# Substitutions in a minibinder against a CENP-V/GFA domain protein

The target is a CENP-V/GFA domain-containing protein from an unclassified Pseudogymnoascus.

Target sequence: MCLVSLYGEGSNLHGPECAPNSAIDYPSRKLLFNGAHLDHNPFPFLTMAATYTGSCKCSAIKIELQGEPDMLGLCHCTNCRKSTGSTYSTNAIFDKSKFTIISGQPKVYEVQGGSGNPAFVNFCGNCGSTMWTKSPLRPDIVVIKAGILDGDALEKMAPKLETFTSRKPSWMKSVDGAMQLENGFVAPPS

Starting binder: DDDDEEEKEELKKMLIMILVMMDQENGEEFNKEKFQKFEELVEEFEKNPKDMDVDDVLKEIKRIFS

Structure prediction before any mutation:
């Protein structure tokens, strides 16, 4: 076993061993052998392949997601703009069972929600990236800030709704096909 | 019907996102009473989806926020 620091930007997350001489199938993230499906994971040091991966800017915090998000949206509210330093937040909701922190530890900023319950903004204490939010209203989900995801993930994550569009700047166009909600709870005009 | 169940599931997921996003907004437009009624509606729809049509849920949302 390689005894490397779990902290820092280096390659401390290379495989479970420094020189894995196992067959390519061991590093594979799928549980398929020669076209056959296995009933259970016979290799406890291997996990199912992630559908998406992501990290903070400095790579100190890395995450994996299984499957597809339950819902995708843009939020234009003031809290989301200040959390991201952007004109909106791109939010992908996943069941928490599909979300894994691979390495690193976030810092948490507690925001008092309108209900009086806190919301927990998870961010990297080294580089400042806002990464996901947890809400006690729905403890079974995680709200991923989709901009942290690697590769072509955002191409596959077109929002289905936009909330608080009354705060969207007039120079921004709406996302085609997304439901538009002016104040997050305003009934749609007929 | 299968289409009805799929439509209800999609609506449920949308309402959950709206609920969570509304809770994070603590600005001037937040109305705690309407939020609580909306939260109760979402929870009832999740618990008893066969008791409520999509149209019934949408009508109740209009009533809460009228």
């Amino acid at each position: 076993m390689c005894l490397v620091s779990l902290y820092g930007e280096g390659s401390n997350l290379h495989g479970p061993e420094c020189a894995p001489n196992s067959a390519i199938d061991y590093p594979s993230r799928k549980l398929l052998f020669n076209g056959a499906h296995l009933d259970h994971n016979p290799f406890p040091f291997l996990t199912m392949a992630a559908t998406y991966t992501g990290s903070c800017k400095c790579s100190a915090i890395k995450i994996e997601l299984q499957g597809e998000p339950d819902m995708l949206g843009l939020c234009h509210c003031t809290n989301c703009r200040k959390s991201t330093g952007s004109t909106y937040s791109t939010n992908a909701i996943f069941d928490k069972s599909k979300f894994t922190i691979i390495s690193g530890q976030p810092k948490v900023y507690e925001v008092q929600g309108g209900s009086g319950n806190p919301a927990f903004v998870n961010f990297c204490g080294n580089c400042g990236s806002t990464m996901w939010t947890k809400s006690p209203l729905r403890p079974d989900i995680v709200v991923i800030k989709a901009g942290i995801l690697d590769g072509d993930a955002l191409e596959k994550m077109a929002p289905k709704l936009e909330t608080f569009t009354s705060r969207k700047p007039s120079w921004m166009k709406s996302v085609d096909g997304a439901m538009q909600l002016e104040n997050g709870f305003v009934a749609p005009p007929s | 019907d299968d289409d009805d169940e799929e439509e209800k599931e999609e609506l449920k997921k949308m309402l959950i996102m709206i609920l969570v996003m509304m809770d994070q907004e603590n600005g001037e437009e937040f109305n705690k009473e309407k939020f609580q009624k909306f939260e109760e509606l979402v929870e009832e729809f999740e618990k008893n989806p066969k008791d409520m049509d999509v149209d019934d849920v949408l009508k109740e949302i209009k009533r809460i926020f009228s």

Every structure and binding outcome here is a computed prediction, and none has been measured.

## Glu25→Lys, Phe30→Tyr, Phe35→Tyr

In the starting binder, our first baseline, loop residue Glu25 forms a salt bridge with target Arg167. Phe30, in the same loop, rests on target Gly114, and Phe35 in helix 2 on target Ser115.

Predicted affinity falls sharply. Both tyrosines keep the old contacts, but Lys25 loses the bridge. A positive charge beside an arginine is a plausible cause, though the tyrosines may contribute.

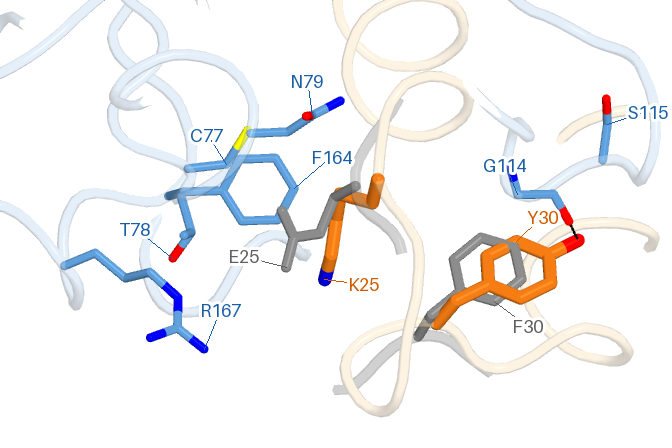
Glu25→Lys and Phe30→Tyr near target Gly114, Phe164 and Arg167, with old side chains gray, new ones orange and target residues blue. These views use one predicted model apiece and draw its polar contacts as dashes; the discussion ignores those that don't recur across predictions.

## Glu10→Tyr, Met22→Thr, Lys62→Met

On helix 1, Glu10 pairs with target Lys160, and Met22 lies against target Gly184 and Phe185. Lys62 in helix 3 has no lasting target contact.

Predicted binding is essentially unchanged, so the baseline stays. Tyr10 trades the salt bridge for packing on target Met71, Thr22 shifts to target Val186, and Met62 stays uninvolved. Gains and losses may cancel.

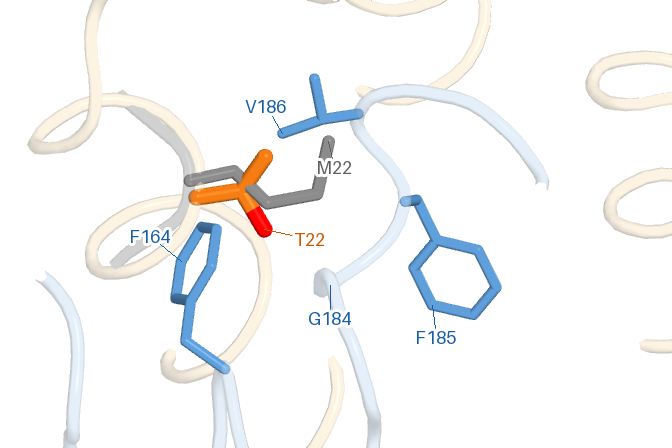
Met22→Thr beside target Gly184, Phe185 and Val186.

## Met22→Phe

This variant changes only the methionine that meets target Gly184 and Phe185.

It comes out level in the prediction and is not kept. The ring reaches further, adding target Thr163, Phe164, Leu181 and Asn183, while binder Glu29 loses its salt bridge to target Arg167. Broader contact need not improve a design.

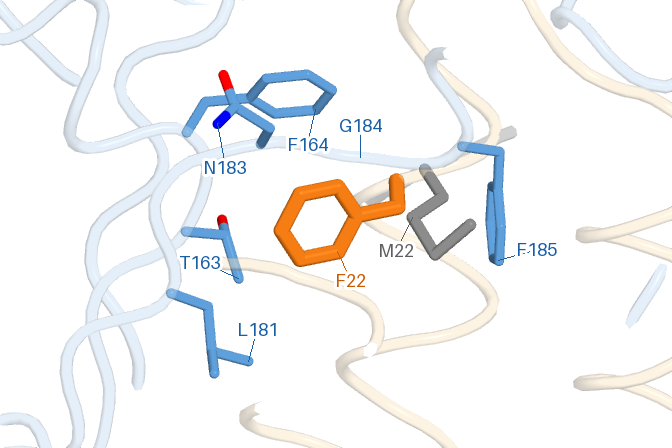
Met22→Phe among target Thr163, Phe164, Leu181 and Phe185.

## Lys13→Thr, Val20→Thr, Gln24→Asp

All three lie on helix 1. Lys13 bridges to target Asp70 and touches Met71, Val20 packs against target Arg138, and Gln24 grazes target Asn79 and Cys80.

The variant is a poorer predicted binder. Thr13 replaces its salt bridge with a hydrogen bond to the Asp70 backbone, Thr20 still meets Arg138, and Asp24 makes a backbone hydrogen bond with Asn79. These polar groups may not repay the cost of shedding water.

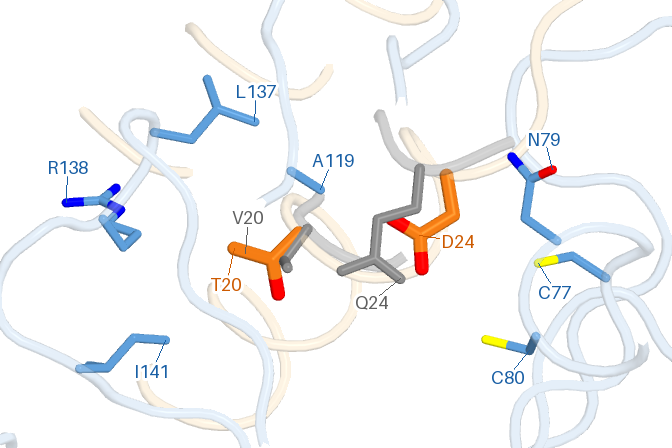
Gln24→Asp and Val20→Thr near target Asn79, Cys80 and Arg138.

## Glu10→Arg, Leu19→Phe, Phe35→Asp

Glu10 is the partner of target Lys160, Leu19 in helix 1 only brushes target Arg138, and Phe35 covers target Ser115.

This combination comes out far behind in the prediction. The binder shifts on the target: Arg10 finds no partner, Phe19 meets target Leu137 and Phe185, and Asp35 also lies against Phe185. Charge reversal, added bulk and a carboxylate on a nonpolar surface could each be responsible.

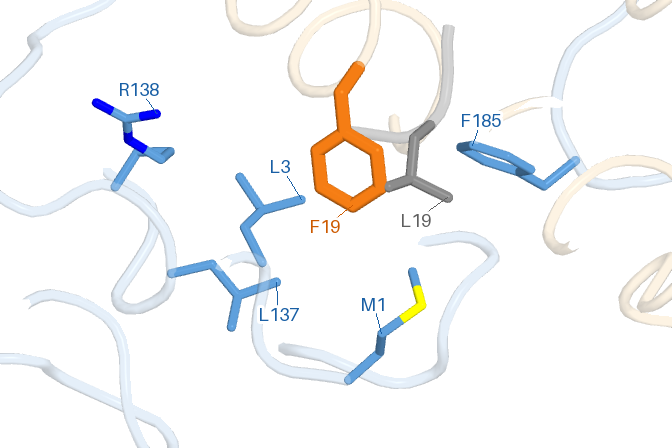
Leu19→Phe near target Leu137, Arg138 and Phe185.

## Ile18→Trp, Asp23→Thr, Phe30→Asn

Ile18 in helix 1 packs against target Leu161 and Leu181. Asp23, near that helix's end, hydrogen-bonds to target Gly114 and Ser115, and Phe30 touches Gly114.

Predicted affinity holds about steady, and the baseline remains. Thr23 gives up those bonds for contact with target Asn117, and Asn30 leaves the interface. Trp18 spreads across target Thr163, Leu181, Gly184 and Phe185, perhaps compensating.

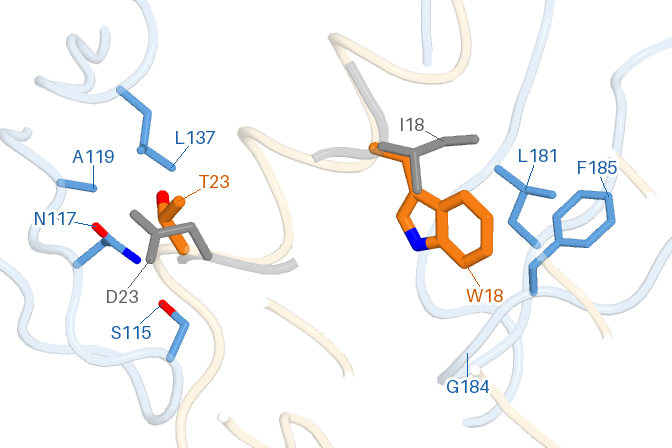
Asp23→Thr and Ile18→Trp with target Ser115, Asn117, Leu181 and Phe185.

## Met17→Phe, Met22→Phe, Glu43→Ser

Met17 in helix 1 sits on a largely nonpolar stretch of target strands, including Met71, Ile93 and Leu161. Met22 meets target Gly184 and Phe185, while Glu43 in helix 2 skims target Arg138.

The variant is expected to bind about as well as the baseline and is set aside. Phe17 keeps methionine's contacts and adds target Thr163, Phe22 meets target Phe164 and Phe185, and Ser43 makes no contact. The rings appear to fit without a net benefit.

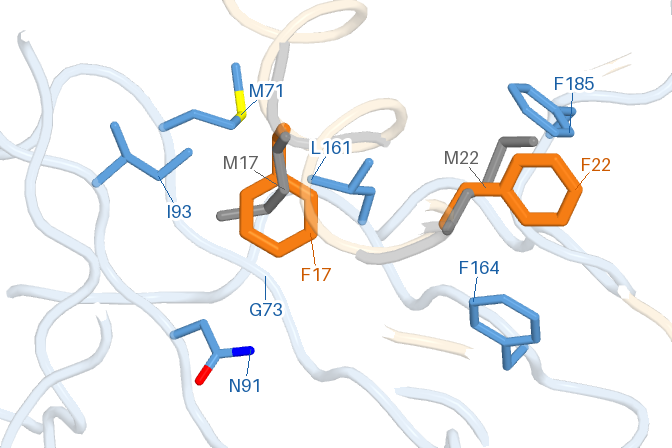
Met17→Phe and Met22→Phe against target Met71, Ile93, Leu161, Phe164 and Phe185.

## Leu19→Tyr, Lys32→Ile, Glu46→Arg

Leu19 and Lys32 lie just within reach of target Arg138 and Ser115, respectively. Glu46 in helix 2 forms a salt bridge with Arg138.

These substitutions are predicted to diminish binding. Tyr19 picks up target Leu137, but neither Ile32 nor Arg46 holds a target contact. Replacing Arg138's acidic partner with a like charge probably contributes.

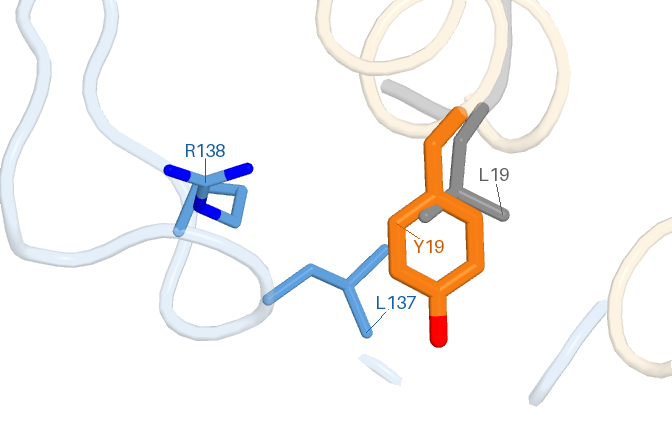
Leu19→Tyr beside target Leu137 and Arg138.

## Lys13→His, Met17→Phe, Met22→Phe

Along helix 1, Lys13 pairs with target Asp70, Met17 lies between target Met71 and Leu161, and Met22 touches target Gly184 and Phe185.

The variant comes out ahead in the prediction and becomes the baseline. His13 packs on Asp70 and Met71 without the salt bridge. Phe17 adds target Thr163, Phe22 extends across target Phe164 and Leu181, and binder Met21 gains target Asn91, Val143 and Thr163.

Fuller packing may explain the gain. However, the same phenylalanines were neutral alongside Lys13 and Ser43, so no single substitution earns the credit.

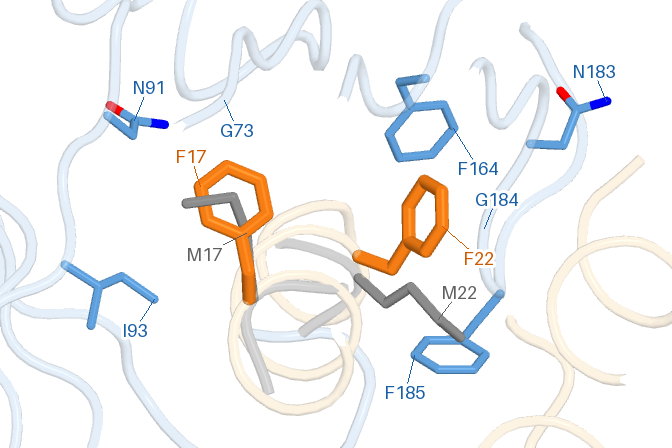
Met17→Phe and Met22→Phe with target Asn91, Ile93, Phe164 and Phe185.

## Phe30→His, Glu43→Pro, Ser66→Asp

In the new baseline, Phe30 spans target Gly114, Ser115, Phe185 and Val186. Glu43 and the terminal Ser66 only graze target Arg138 and Glu182, respectively.

The result is a much poorer predicted binder. His30 retains only Gly114, Pro43 makes no contact, and Asp66 brushes target Pro188. Lost nonpolar packing may matter, and proline may also disturb helix 2.

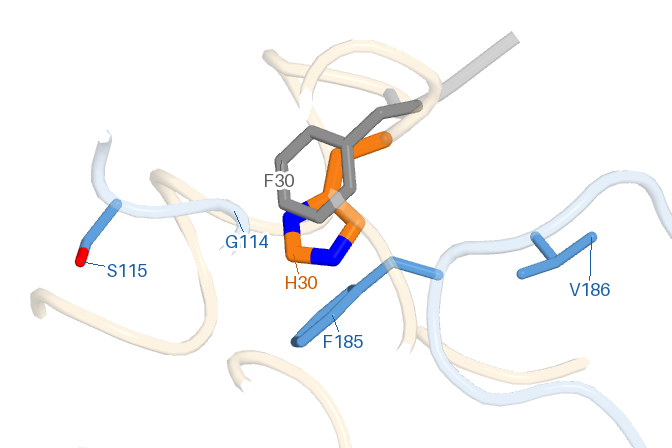
Phe30→His near target Gly114, Ser115, Phe185 and Val186.

## Phe30→Met, Lys34→Arg, Val42→Ile

Phe30 lies between the target loops carrying Gly114 and Phe185. In helix 2, Lys34 touches Phe185 and hydrogen-bonds to the target Gly184 backbone, while Val42 skims target Arg138.

Predicted affinity falls. Met30 touches target Phe164 instead, Arg34 loses its contacts, and Ile42 stays peripheral. The Phe30 ring seems useful in this baseline, although the starting design, where it touched less, tolerated a variant containing Asn30.

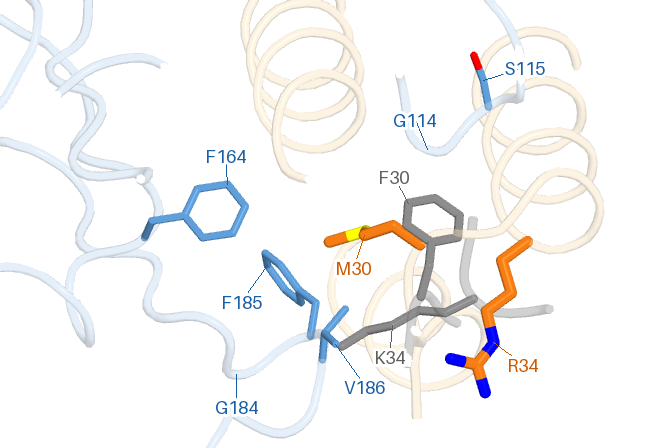
Phe30→Met and Lys34→Arg with target Gly114, Phe164, Gly184 and Phe185.

## Met21→Gln, Glu43→Asp, Glu46→Thr

Met21 in helix 1 nestles against target Cys75, Asn91, Val143 and Thr163. Glu43 is marginal to target Arg138, whose salt bridge comes from Glu46.

This is expected to be a weaker binder. Gln21 hydrogen-bonds to Asn91 but loses Val143 and Thr163, and Asp43 takes over the bridge as Thr46 lets go. Since Arg138 still has a partner, a polar amide in methionine's place is a reasonable suspect.

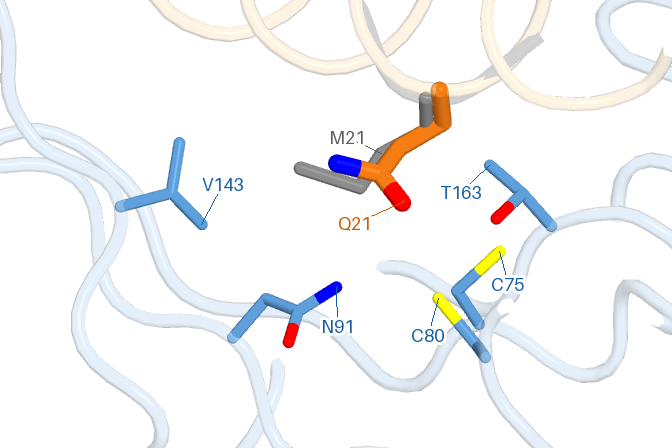
Met21→Gln among target Cys75, Asn91, Val143 and Thr163.

## Phe17→His, Gln24→Ile, Glu43→Gln

Phe17 covers the target strands around Met71, Ile93 and Leu161. Gln24 hydrogen-bonds to target Asn79, and Glu43 lies at the edge of target Arg138.

In the prediction, the variant comes out behind. His17 loses target Gly73 and Thr163, Ile24 packs on target Asn79 and Ala119 with a backbone bond to the former, and Gln43 touches nothing. A smaller, more polar ring probably suits the strand surface less well.

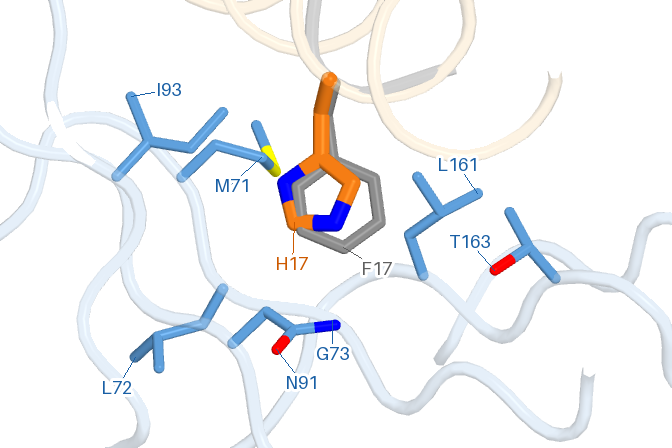
Phe17→His over target Met71, Gly73, Ile93, Leu161 and Thr163.

## Lys50→Glu

Lys50 sits in a binder loop with no persistent target contact.

Predicted affinity hardly moves, and the baseline is retained. Glu50 is equally remote from the target, which likely explains why reversing the charge matters so little.

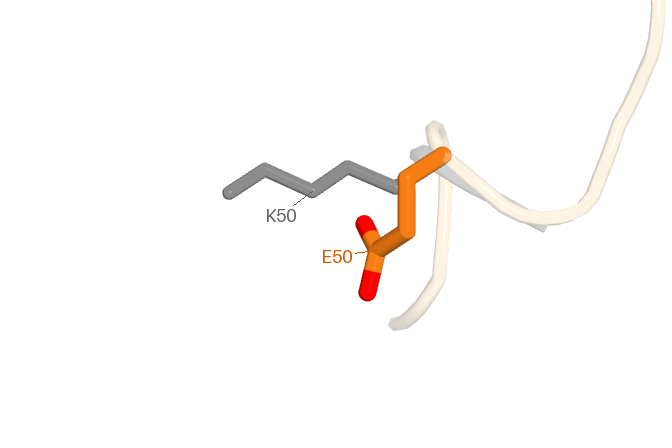
Lys50→Glu, with no target residue close enough to draw.

## Phe22→Gly, Asn26→Asp, Phe65→Val

Phe22 fills the space among target Thr163, Phe164, Leu181 and Phe185, and loop residue Asn26 touches target Gly113 and Gly114. Phe65 in helix 3 packs on target Leu181, Gly184 and Phe185, with a backbone hydrogen bond to target Glu182.

The changes are predicted to diminish binding. Gly22 and Asp26 scarcely reach the target, while Val65 keeps its packing and moves the backbone bond to target Asn183. Glycine removes a side chain and tends to destabilize helices, so it may be the main cost.

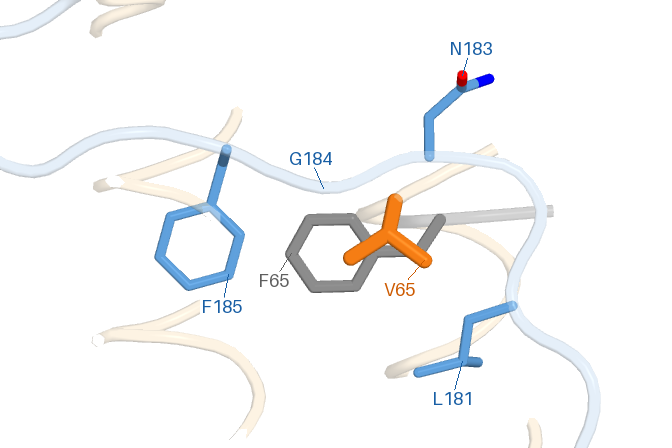
Phe65→Val against target Leu181, Asn183, Gly184 and Phe185.

## Phe65→Ala

Here the only change is to the ring resting on target Leu181, Gly184 and Phe185.

Predicted affinity rises, and this variant becomes the baseline. Ala65 keeps Leu181 and forms a backbone hydrogen bond with target Asn183. Binder Ile64 now meets Phe185, while binder Lys34 loses its hold on that loop. The small side chain may let the target loop settle better, though the contacts alone do not establish why.

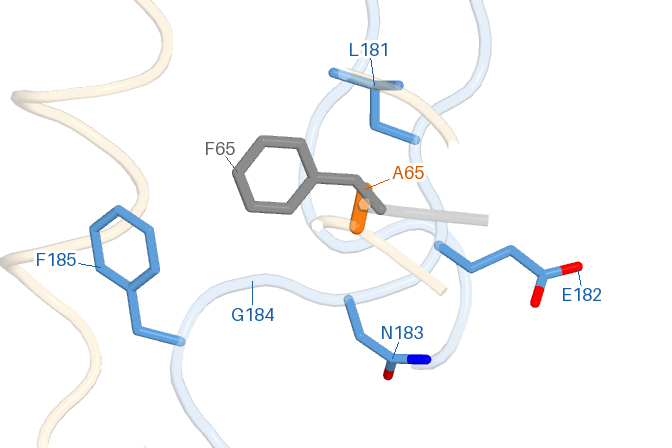
Phe65→Ala beside target Leu181, Asn183 and Phe185.

## Glu10→His, Met14→Leu, Phe38→Leu

Glu10 bridges to target Lys160, Met14 in helix 1 touches target Met71 and Met179, and Phe38 in helix 2 meets target Phe185.

The variant is a poorer predicted binder and is dropped. His10 trades the bridge for Met71, Leu14 adds target Leu161, and Leu38 loses Phe185. Because a Tyr10 variant tolerated losing the same bridge, reduced packing around Phe185 may be the better explanation.

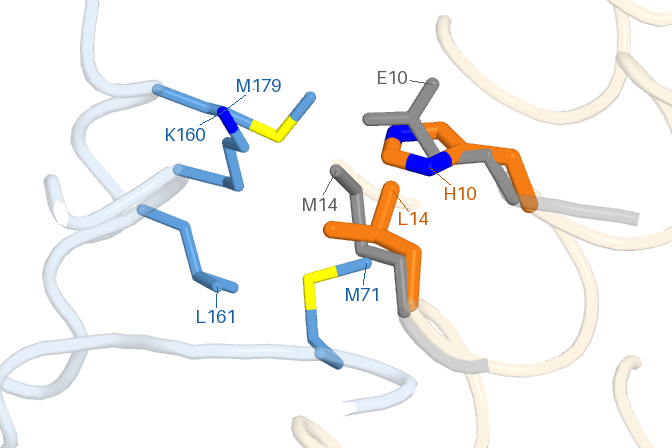
Met14→Leu and Glu10→His near target Met71, Lys160, Leu161 and Met179.

## The final design and what the target favors

The best design carries Lys13→His, Met17→Phe, Met22→Phe and Phe65→Ala. It comes out far ahead of the start in the prediction, with a confidently modelled interface.

Final binder: DDDDEEEKEELKHMLIFILVMFDQENGEEFNKEKFQKFEELVEEFEKNPKDMDVDDVLKEIKRIAS

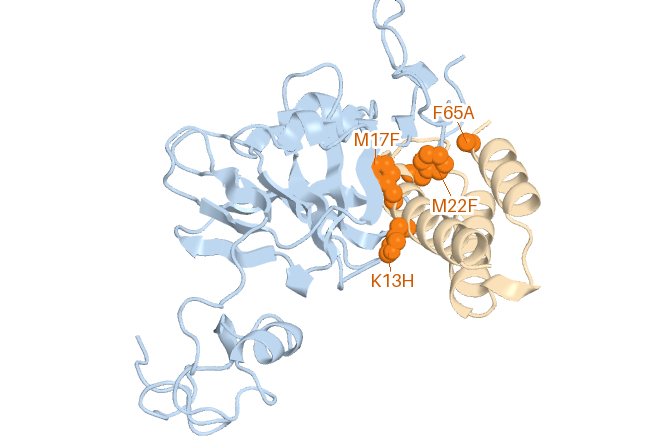
The final complex, with the target pale blue, the binder pale orange and side chains that differ from the start as orange spheres.

The predictions favor a largely nonpolar face on binder helix 1. Phe17 covers target Met71, Ile93 and Leu161, Met21 meets target Cys75 and Val143, and Phe22 reaches target Phe164, Leu181 and Phe185. The two rings help only in combination, in the variant that also has His13. Binder Phe30, Phe35 and Phe38 gather around target Phe185, while position 65 does better with alanine than phenylalanine.

Around this core, the predictions favor acidic side chains at binder positions 25 and 46, facing target Arg167 and Arg138. Glu10's bridge to target Lys160 and Asp23's hydrogen bonds to target Gly114 and Ser115 persist but appear more replaceable.

Variants with positive charges at binder positions 10, 25 or 46, polar residues at 17 or 21, aromatic rings at 19, or glycine at 22 all come out behind in the prediction. These are the choices to avoid, with the caution that each was tested alongside other substitutions.